A nanobody against a bacterial pilus formation protein

The target was a bacterial pilus formation protein N-terminal domain-containing protein. Its site consisted mostly of beta strands with adjoining loops, and mixed hydrophobic and charged side chains. Every structure and binding outcome here was predicted by computer, and none was measured.

The target sequence: MNFLLMLGLILSPVGLSKSAKTYLMDEKTMALVRVGTGHSTVLSFPSKPQKVVLGNKGLFGVEYIENDLAITSLKGSSRSNLFVYLEKERFGFDLVGEAGSGDEIIFVKRKVGPHEAKH

The starting nanobody: QVQLVESGGGLVQAGGSLRLSCTASGYGASTAPRAWYRQAPGKERELVAAILLNGLTKYADSVKGRFTISRDNTKNTVSLQMDSLKPEDTAVYYCNASYIDDETGLPKDFWGQGTQVTVSS

Structure prediction before any mutation:
């Protein structure tokens, strides 16, 4: 057996399907986001955030890259809400800081009802 | 105010490598995320690579596997290793810091002056 093959198997990603989620949201939805202490959770939006409102700035950090917000839990066992305004809509989240890894990436998509899809 | 200074651009043959560096200074510089954008003549500026304070990275599809962004917090420097360069990578490369203003909730961006990368065939 080739040592390079064994090394490649050792380097295979672990948990590559974990924490990747898609949330279908509208302005009436408050979605749960679990943020691990010492970890980051990414919220990926369909367009650039226009404004970000964080309920408790002492408990969570928020970083911005393109359409992504990276959320870091600054203190264990913490809770806050988060509102993200895009050009024409707002998305709401309940942030829960916890031990462990939390969510890794959440793709946020606009919920399109059957009526909107027919128009 | 954050000040960003790029270095490491130049002329290189296709298949070659370059390493760009971005040093951040000024008030608040050590906490700002770092990203590289590029703009070719006649095109819009596009994200190339980004690295967040927690080490999370993001790459444009066109550079995945060829470019590597890294950070040295002791020198307040973010670097972009560019391997297997192609003529299509020719552009002015800009360093960027993006953050959310705590008082207003608005995204803020700071830019360097840019460094030219030219890849000849």
């Amino acid at each position: 057996m080739n040592f390079l093959l064994m090394l490649g198997l050792i380097l295979s990603p672990v948990g590559l399907s974990k924490s990747a989620k898609t949330y279908l949201m509208d302005e009436k939805t408050m979605a749960l986001v679990r943020v691990g202490t010492g970890h980051s959770t990414v919220l990926s939006f369909p367009s650039k955030p226009q404004k970000v409102v964080l309920g408790n700035k002492g408990l969570f950090g928020v970083e911005y890259i393109e359409n992504d917000l990276a959320i870091t839990s600054l203190k264990g066992s913490s809770r806050s809400n988060l509102f993200v305004y895009l050009e024409k809509e707002r998305f709401g989240f309940d942030l829960v800081g916890e031990a462990g890894s939390g969510d890794e990436i959440i793709f946020v998509k606009r919920k399109v009802g059957p009526h909107e899809a027919k128009h | 105010q954050v000040q960003l200074v790029e270095s490491g651009g130049g002329l290189v043959q296709a298949g070659g490598s370059l390493r760009l560096s971005c040093t951040a200074s000024g008030y608040g510089a050590s906490t700002a995320p770092r990203a590289w954008y590029r703009q070719a003549p006649g095109k819009e500026r596009e994200l190339v690579a980004a690295i967040l304070l927690n080490g999370l990275t993001k790459y444009a599809d066109s550079v995945k596997g060829r470019f590597t962004i890294s950070r040295d917090n002791t020198k307040n420097t973010v670097s972009l290793q560019m391997d297997s360069l192609k003529p299509e990578d020719t552009a002015v490369y800009y360093c960027n810091a993006s953050y959310i203003d705590d008082e207003t909730g608005l995204p803020k961006d700071f830019w360097g002056q840019g460094t030219q990368v030219t890849v000849s065939s």

Residues were numbered sequentially along each chain, without an antibody scheme. At the start, the binder's CDR3 lay against target Gln50, Lys51, Val52 and Tyr64, its CDR2 covered target Glu63 and Ile65, and its framework met target Glu66. All mutations were in the binder, and each mutant was made from and compared with the best so far, the working design.

The first mutant, P33A, was superior by the score and became the working design. In CDR1, proline had rested against target Glu63, whereas alanine only grazed Glu63, Tyr64 and Ile65. The contacts did not explain the gain, though a freer backbone may have helped.

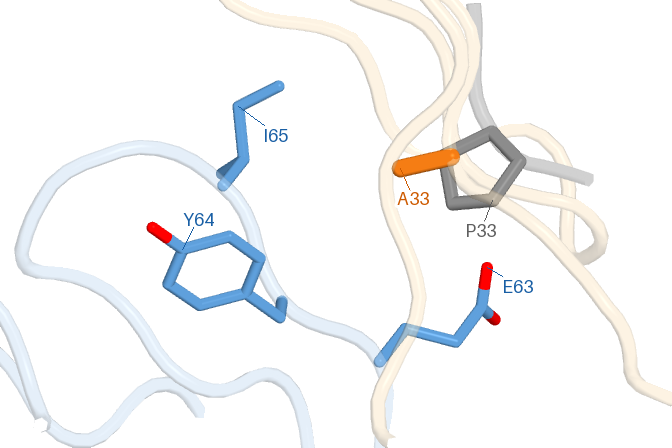
P33A beside target Glu63, Tyr64 and Ile65, with the old side chain gray, the new one orange and the target blue. Throughout, dashed lines are the polar contacts of just the one model drawn; only those that persist from model to model count as bonds in the text.

Combining A32R, A33W and D102Y gave an inferior score and no reliable pose. Binder Ala32 had made no steady contact, but Asp102 in CDR3 had touched target Lys57. Losing an acid beside that lysine, or adding bulk to CDR1, could have been responsible.

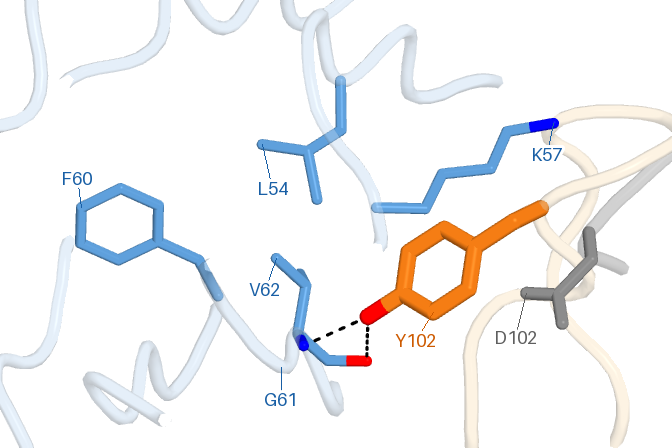
D102Y near target Lys57, Phe60 and Val62.

P107V, in CDR3, scored as superior and was kept. Valine preserved proline's contacts with target Gln50 and Tyr64, reached Pro49, and formed a hydrogen bond between its backbone and that of Gln50. Proline lacks a backbone NH, so supplying one probably improved pairing with the target strand.

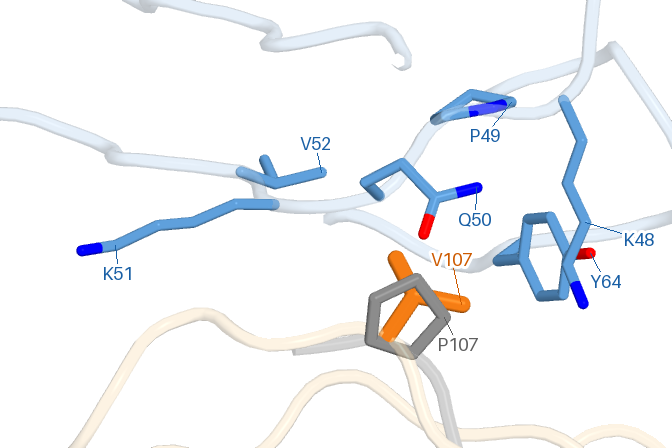
P107V near target Pro49, Gln50 and Tyr64.

T104E was inferior by the score. Both threonine and glutamate at this CDR3 position only brushed target Lys51. The opposite charges formed no salt bridge, and the contacts left the decline unexplained.

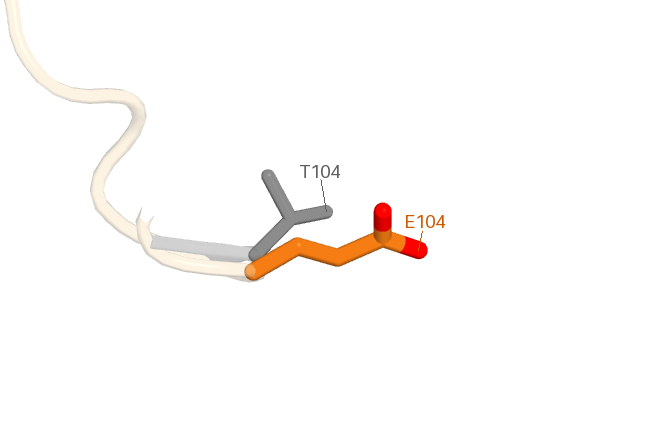
T104E, with no target residue close enough to draw.

Together, K58L, T104N and D109F scored as far inferior, and the binder's placement became uncertain. Two salt bridges lost a partner: binder Lys58 had paired with target Asp68, and binder Asp109 with target Lys48. Hydrophobic replacements cannot make such pairs, though no single mutation could be blamed.

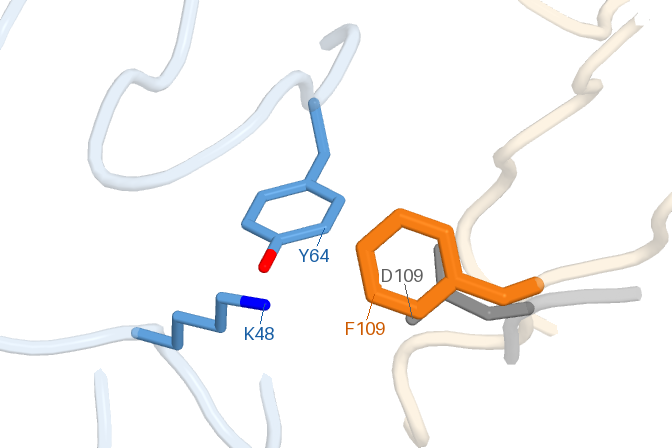
D109F near target Lys48 and Tyr64.

The score for I100V was inferior. The CDR3 isoleucine had spanned target Val52, Val62 and Tyr64, while valine, one carbon smaller, reached only Val52. This hydrophobic patch apparently needed the longer side chain to cover it.

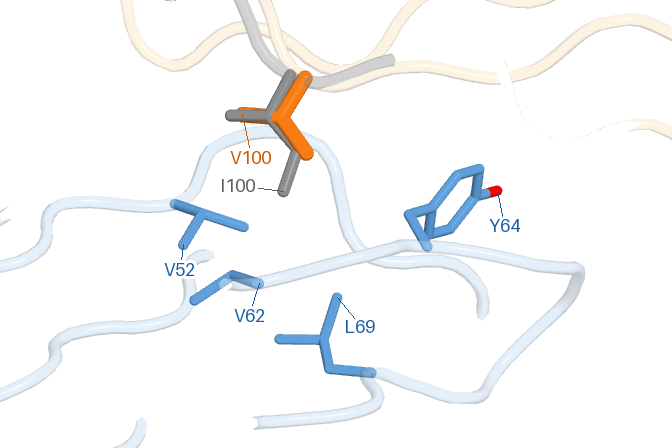
I100V near target Val52, Val62 and Tyr64.

A mutant carrying A33L, L56R and V107Y was far inferior by the score, with no dependable pose. Binder Ala33 and Leu56 had been marginal contacts, while Val107 had sat against target Pro49, Gln50 and Tyr64. A tyrosine ring may not have fitted there.

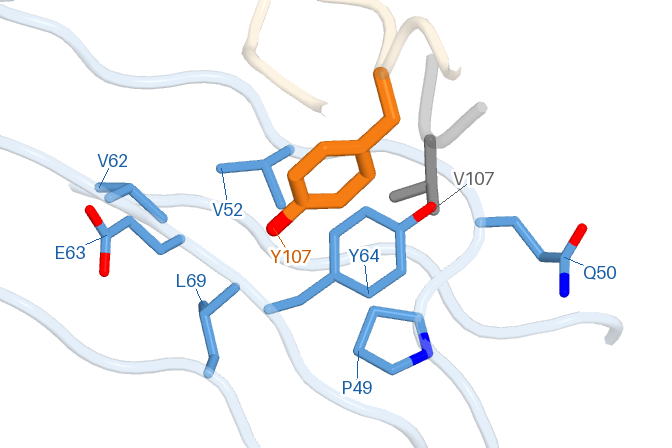
V107Y near target Pro49, Gln50 and Tyr64.

K58T, I100L, G105S and V107R together produced a far inferior score and an unresolved complex. They removed the lysine paired with target Asp68, reshaped the side chain over the hydrophobic patch, and altered both residues bonded to the backbone of target Gln50 and Val52. Any of these could have mattered.

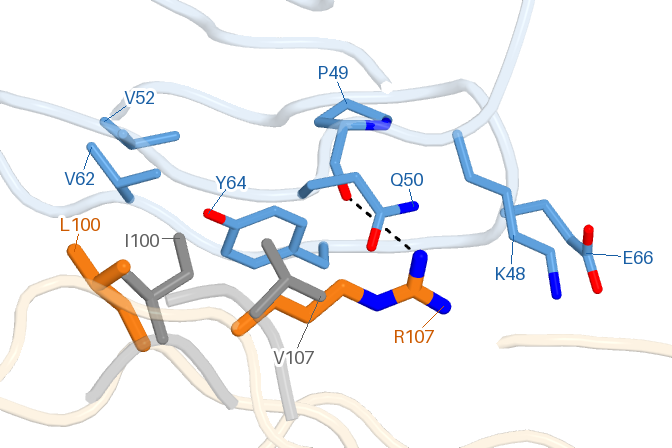
V107R and I100L near target Gln50, Val52, Val62 and Tyr64.

T104Y proved inferior by the score. Like threonine, tyrosine only skimmed target Lys51, so the ring gained no packing. As with glutamate, the contacts did not reveal why threonine was preferred.

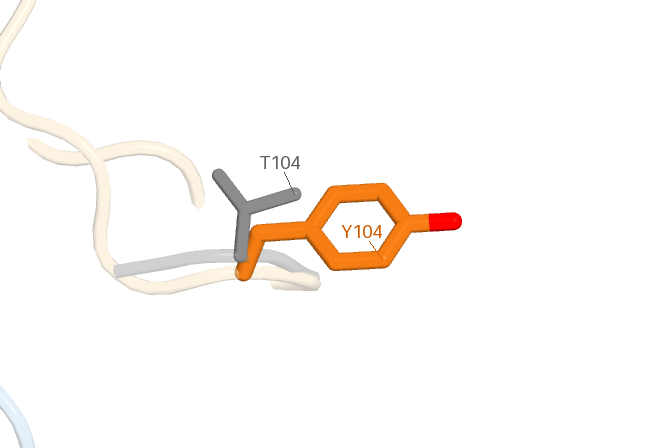
T104Y, with no target residue near enough to show.

L52S, in CDR2, scored as far inferior. Leucine had lain against target Glu63 and Ile65, and with a small, polar serine the binder could no longer be placed reliably. Because this mutation came alone, it suggested that hydrophobic cover here anchored the interface.

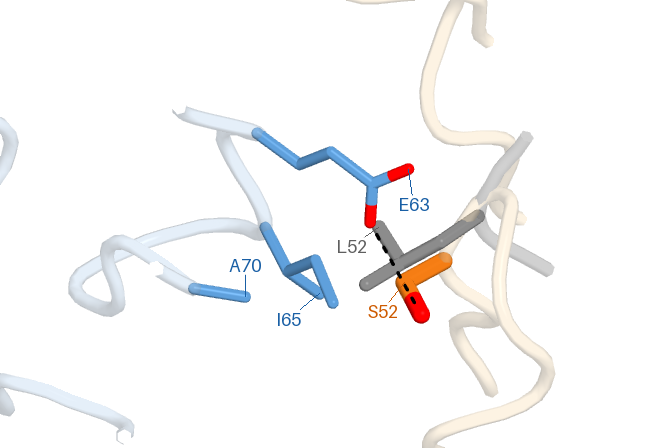
L52S near target Glu63, Ile65 and Ala70.

The combination of A33P, L53R, G105A and V107A was superior by the score and became the working design. Binder Pro33 regained its contact with target Glu63, and binder Arg53 added a salt bridge to that glutamate while keeping its backbone hydrogen bond. In CDR3, Ala105 stayed bonded to target Val52 and gained packing against Lys51 and Val53. Binder Ala107 let go of target Pro49 but held Gln50 and Tyr64. Charge pairing and a closer fit along the strand may both have contributed, but this mutant could not separate them.

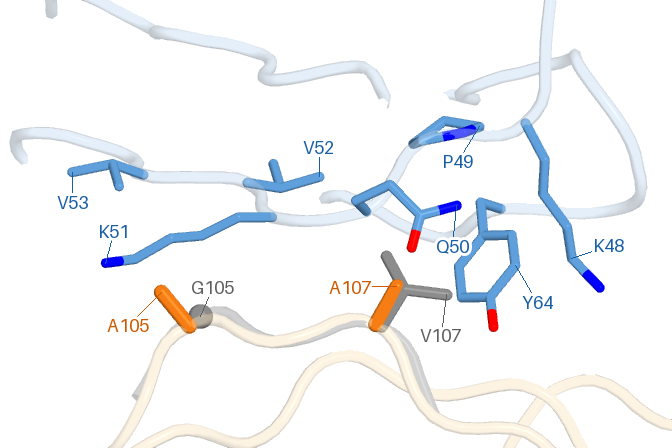
V107A and G105A near target Gln50, Lys51, Val52, Val53 and Tyr64.

With L56P, Y99D and A107S, the score was far inferior and the pose uncertain. Binder Leu56 and Tyr99 had only lightly touched target Ser40 and Tyr64, respectively. Proline may have distorted CDR2, or the new polar groups may have been poorly suited to the ring of target Tyr64.

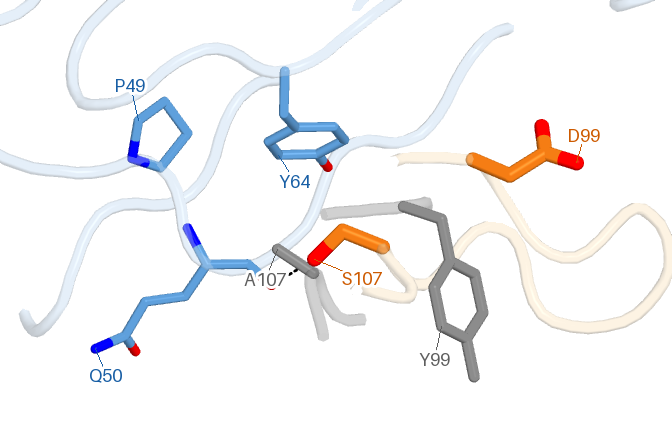
A107S and Y99D near target Pro49, Gln50 and Tyr64.

A107V alone was inferior by the score, so alanine stayed. Valine recovered the contact with target Pro49, but binder Lys108 and Asp109 both lost hydrogen bonds to target Tyr64. Valine had beaten proline, yet alanine offered the same backbone NH and seemingly left its neighbors room to settle.

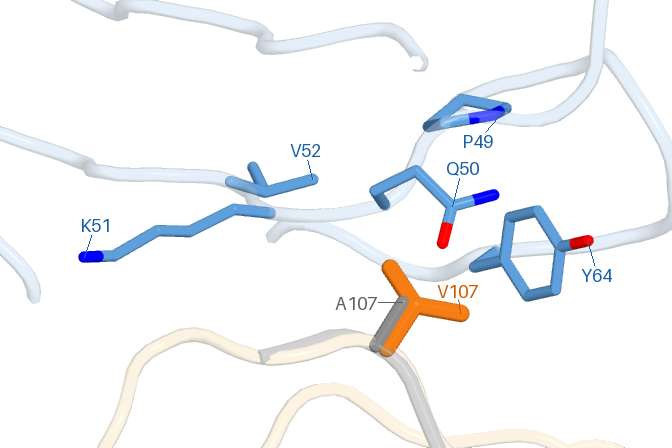
A107V near target Pro49, Gln50 and Tyr64.

N54R scored about level with the working design and was not adopted. This CDR2 position traded a hydrogen bond to target Ser40 for packing against target Thr72, apparently an even exchange.

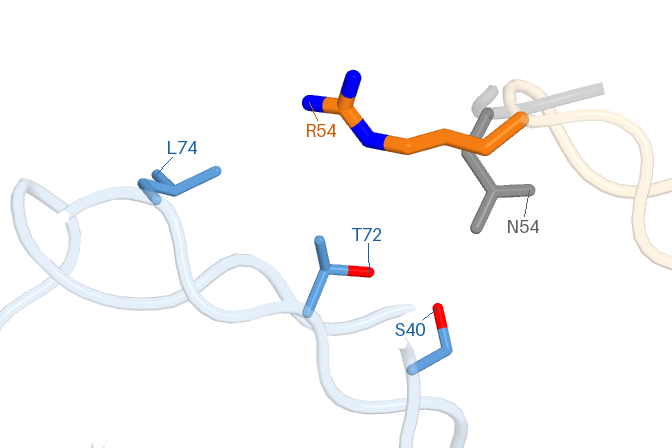
N54R near target Ser40, Thr72 and Leu74.

D109Q left the score essentially unchanged and was set aside. The aspartate had made a salt bridge to target Lys48 and a hydrogen bond to Tyr64, while glutamine scarcely reached either. Those bonds seemed to add little, perhaps because water competes well for such groups.

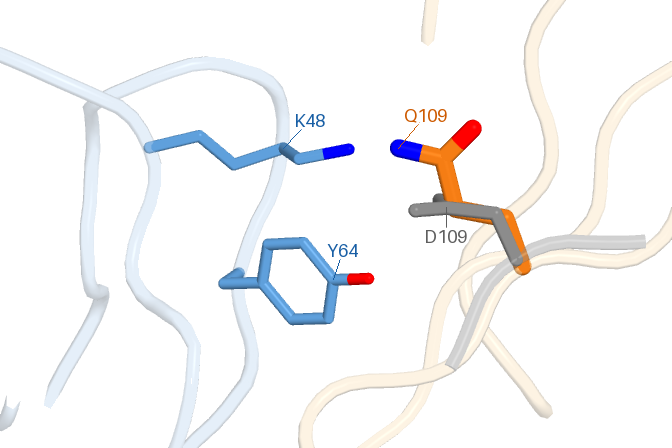
D109Q near target Lys48 and Tyr64.

The CDR3 mutations Y99I, L106V, A107M and K108P were jointly far inferior by the score and yielded no trustworthy pose. Binder Leu106 had leaned on target Lys51, and the backbone of binder Lys108 had bonded to target Tyr64. Proline could have disrupted that bond, and methionine could have crowded the strand.

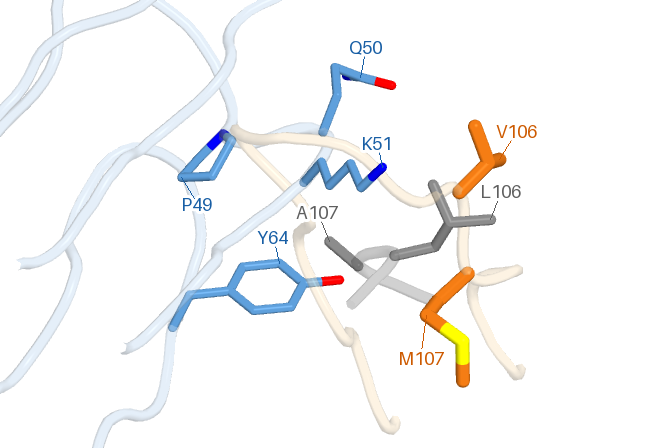
A107M and L106V, laid onto the earlier design's pose, near target Gln50, Lys51 and Tyr64.

L52Y, D102A, A107S and D109Q scored as far inferior, leaving the placement in doubt. D109Q alone had been neutral, which pointed toward the others. Tyrosine may have been too large against target Glu63 and Ile65, and alanine removed the charge beside target Lys57.

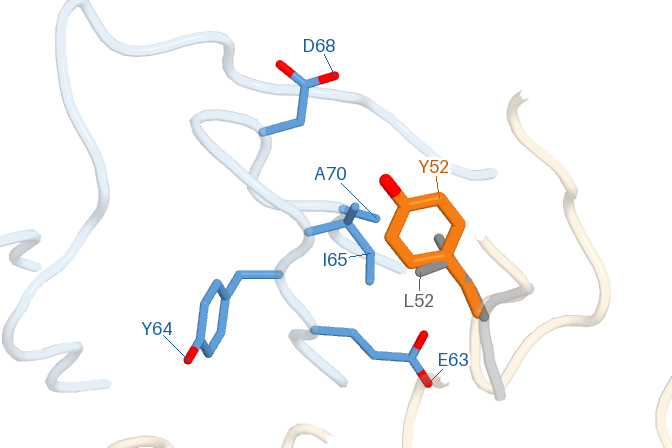
L52Y, laid onto the earlier design's pose, near target Glu63, Ile65 and Ala70.

For P33I, D102Y, A107F and D109E, the score was far inferior and no clear pose emerged. Aromatic rings replaced the aspartate by target Lys57 and the alanine by target Gln50 and Tyr64. Crowding was plausible, although no cause was isolated.

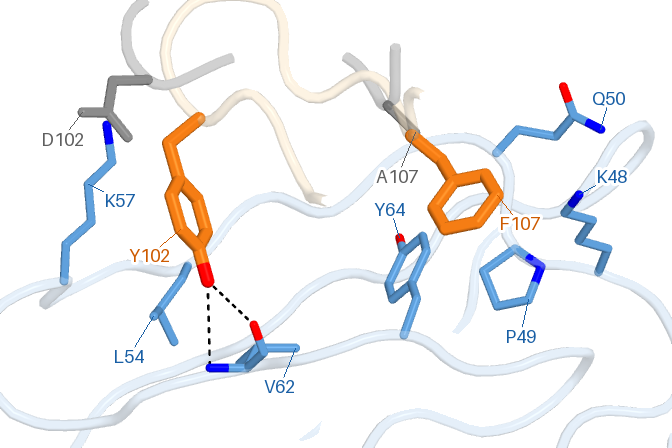
A107F and D102Y near target Gln50, Lys57 and Tyr64.

P33A, Y99A and D109Q together were superior by the score and were kept. Binder Ala33 eased away from target Glu63, binder Ala99 grazed target Tyr64 as tyrosine had, and binder Gln109 gave up the bonds to target Lys48 and Tyr64. These contacts did not explain the gain. P33A had helped alone in the starting design and may have done so again, but Y99A was never tested separately.

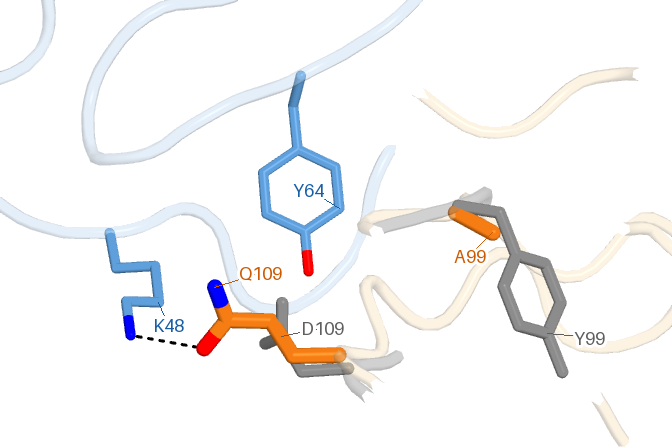
D109Q and Y99A near target Lys48 and Tyr64.

That mutant was the best overall, far superior to the start by the score, with a confidently predicted interface. It differed from the start by P33A, L53R, Y99A, G105A, P107A and D109Q.

Its sequence: QVQLVESGGGLVQAGGSLRLSCTASGYGASTAARAWYRQAPGKERELVAAILRNGLTKYADSVKGRFTISRDNTKNTVSLQMDSLKPEDTAVYYCNASAIDDETALAKQFWGQGTQVTVSS

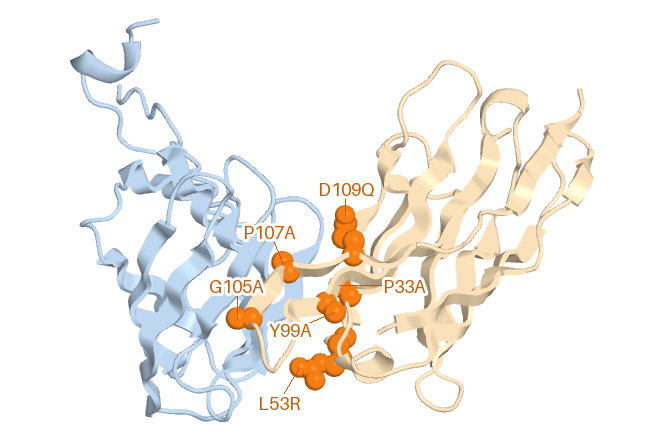
The whole final complex, with the target pale blue, the binder pale orange and side chains that differ from the start as orange spheres.

So what did this target want? The predictions favored a CDR3 whose backbone paired with target Gln50 and Val52, using small alanines at binder positions 105 and 107. They favored binder Ile100 across target Val52, Val62 and Tyr64, and a hydrophobic Leu52 in CDR2 by target Glu63. Around that core, the best design held polar links from binder Tyr37 to target Glu66, Arg53 to Glu63, Lys58 to Asp68 and Asp102 to Lys57. None of those was tested alone, and Arg53 ended with its backbone bond but without its salt bridge.

Elsewhere on the binder, the predictions preferred alanine at 33 and threonine at 104, and tolerated arginine at 54 and glutamine at 109. They disfavored shortening Ile100, making position 52 small and polar, and placing proline or anything larger than alanine at 107, although the bulkiest residues there were tried only in combinations.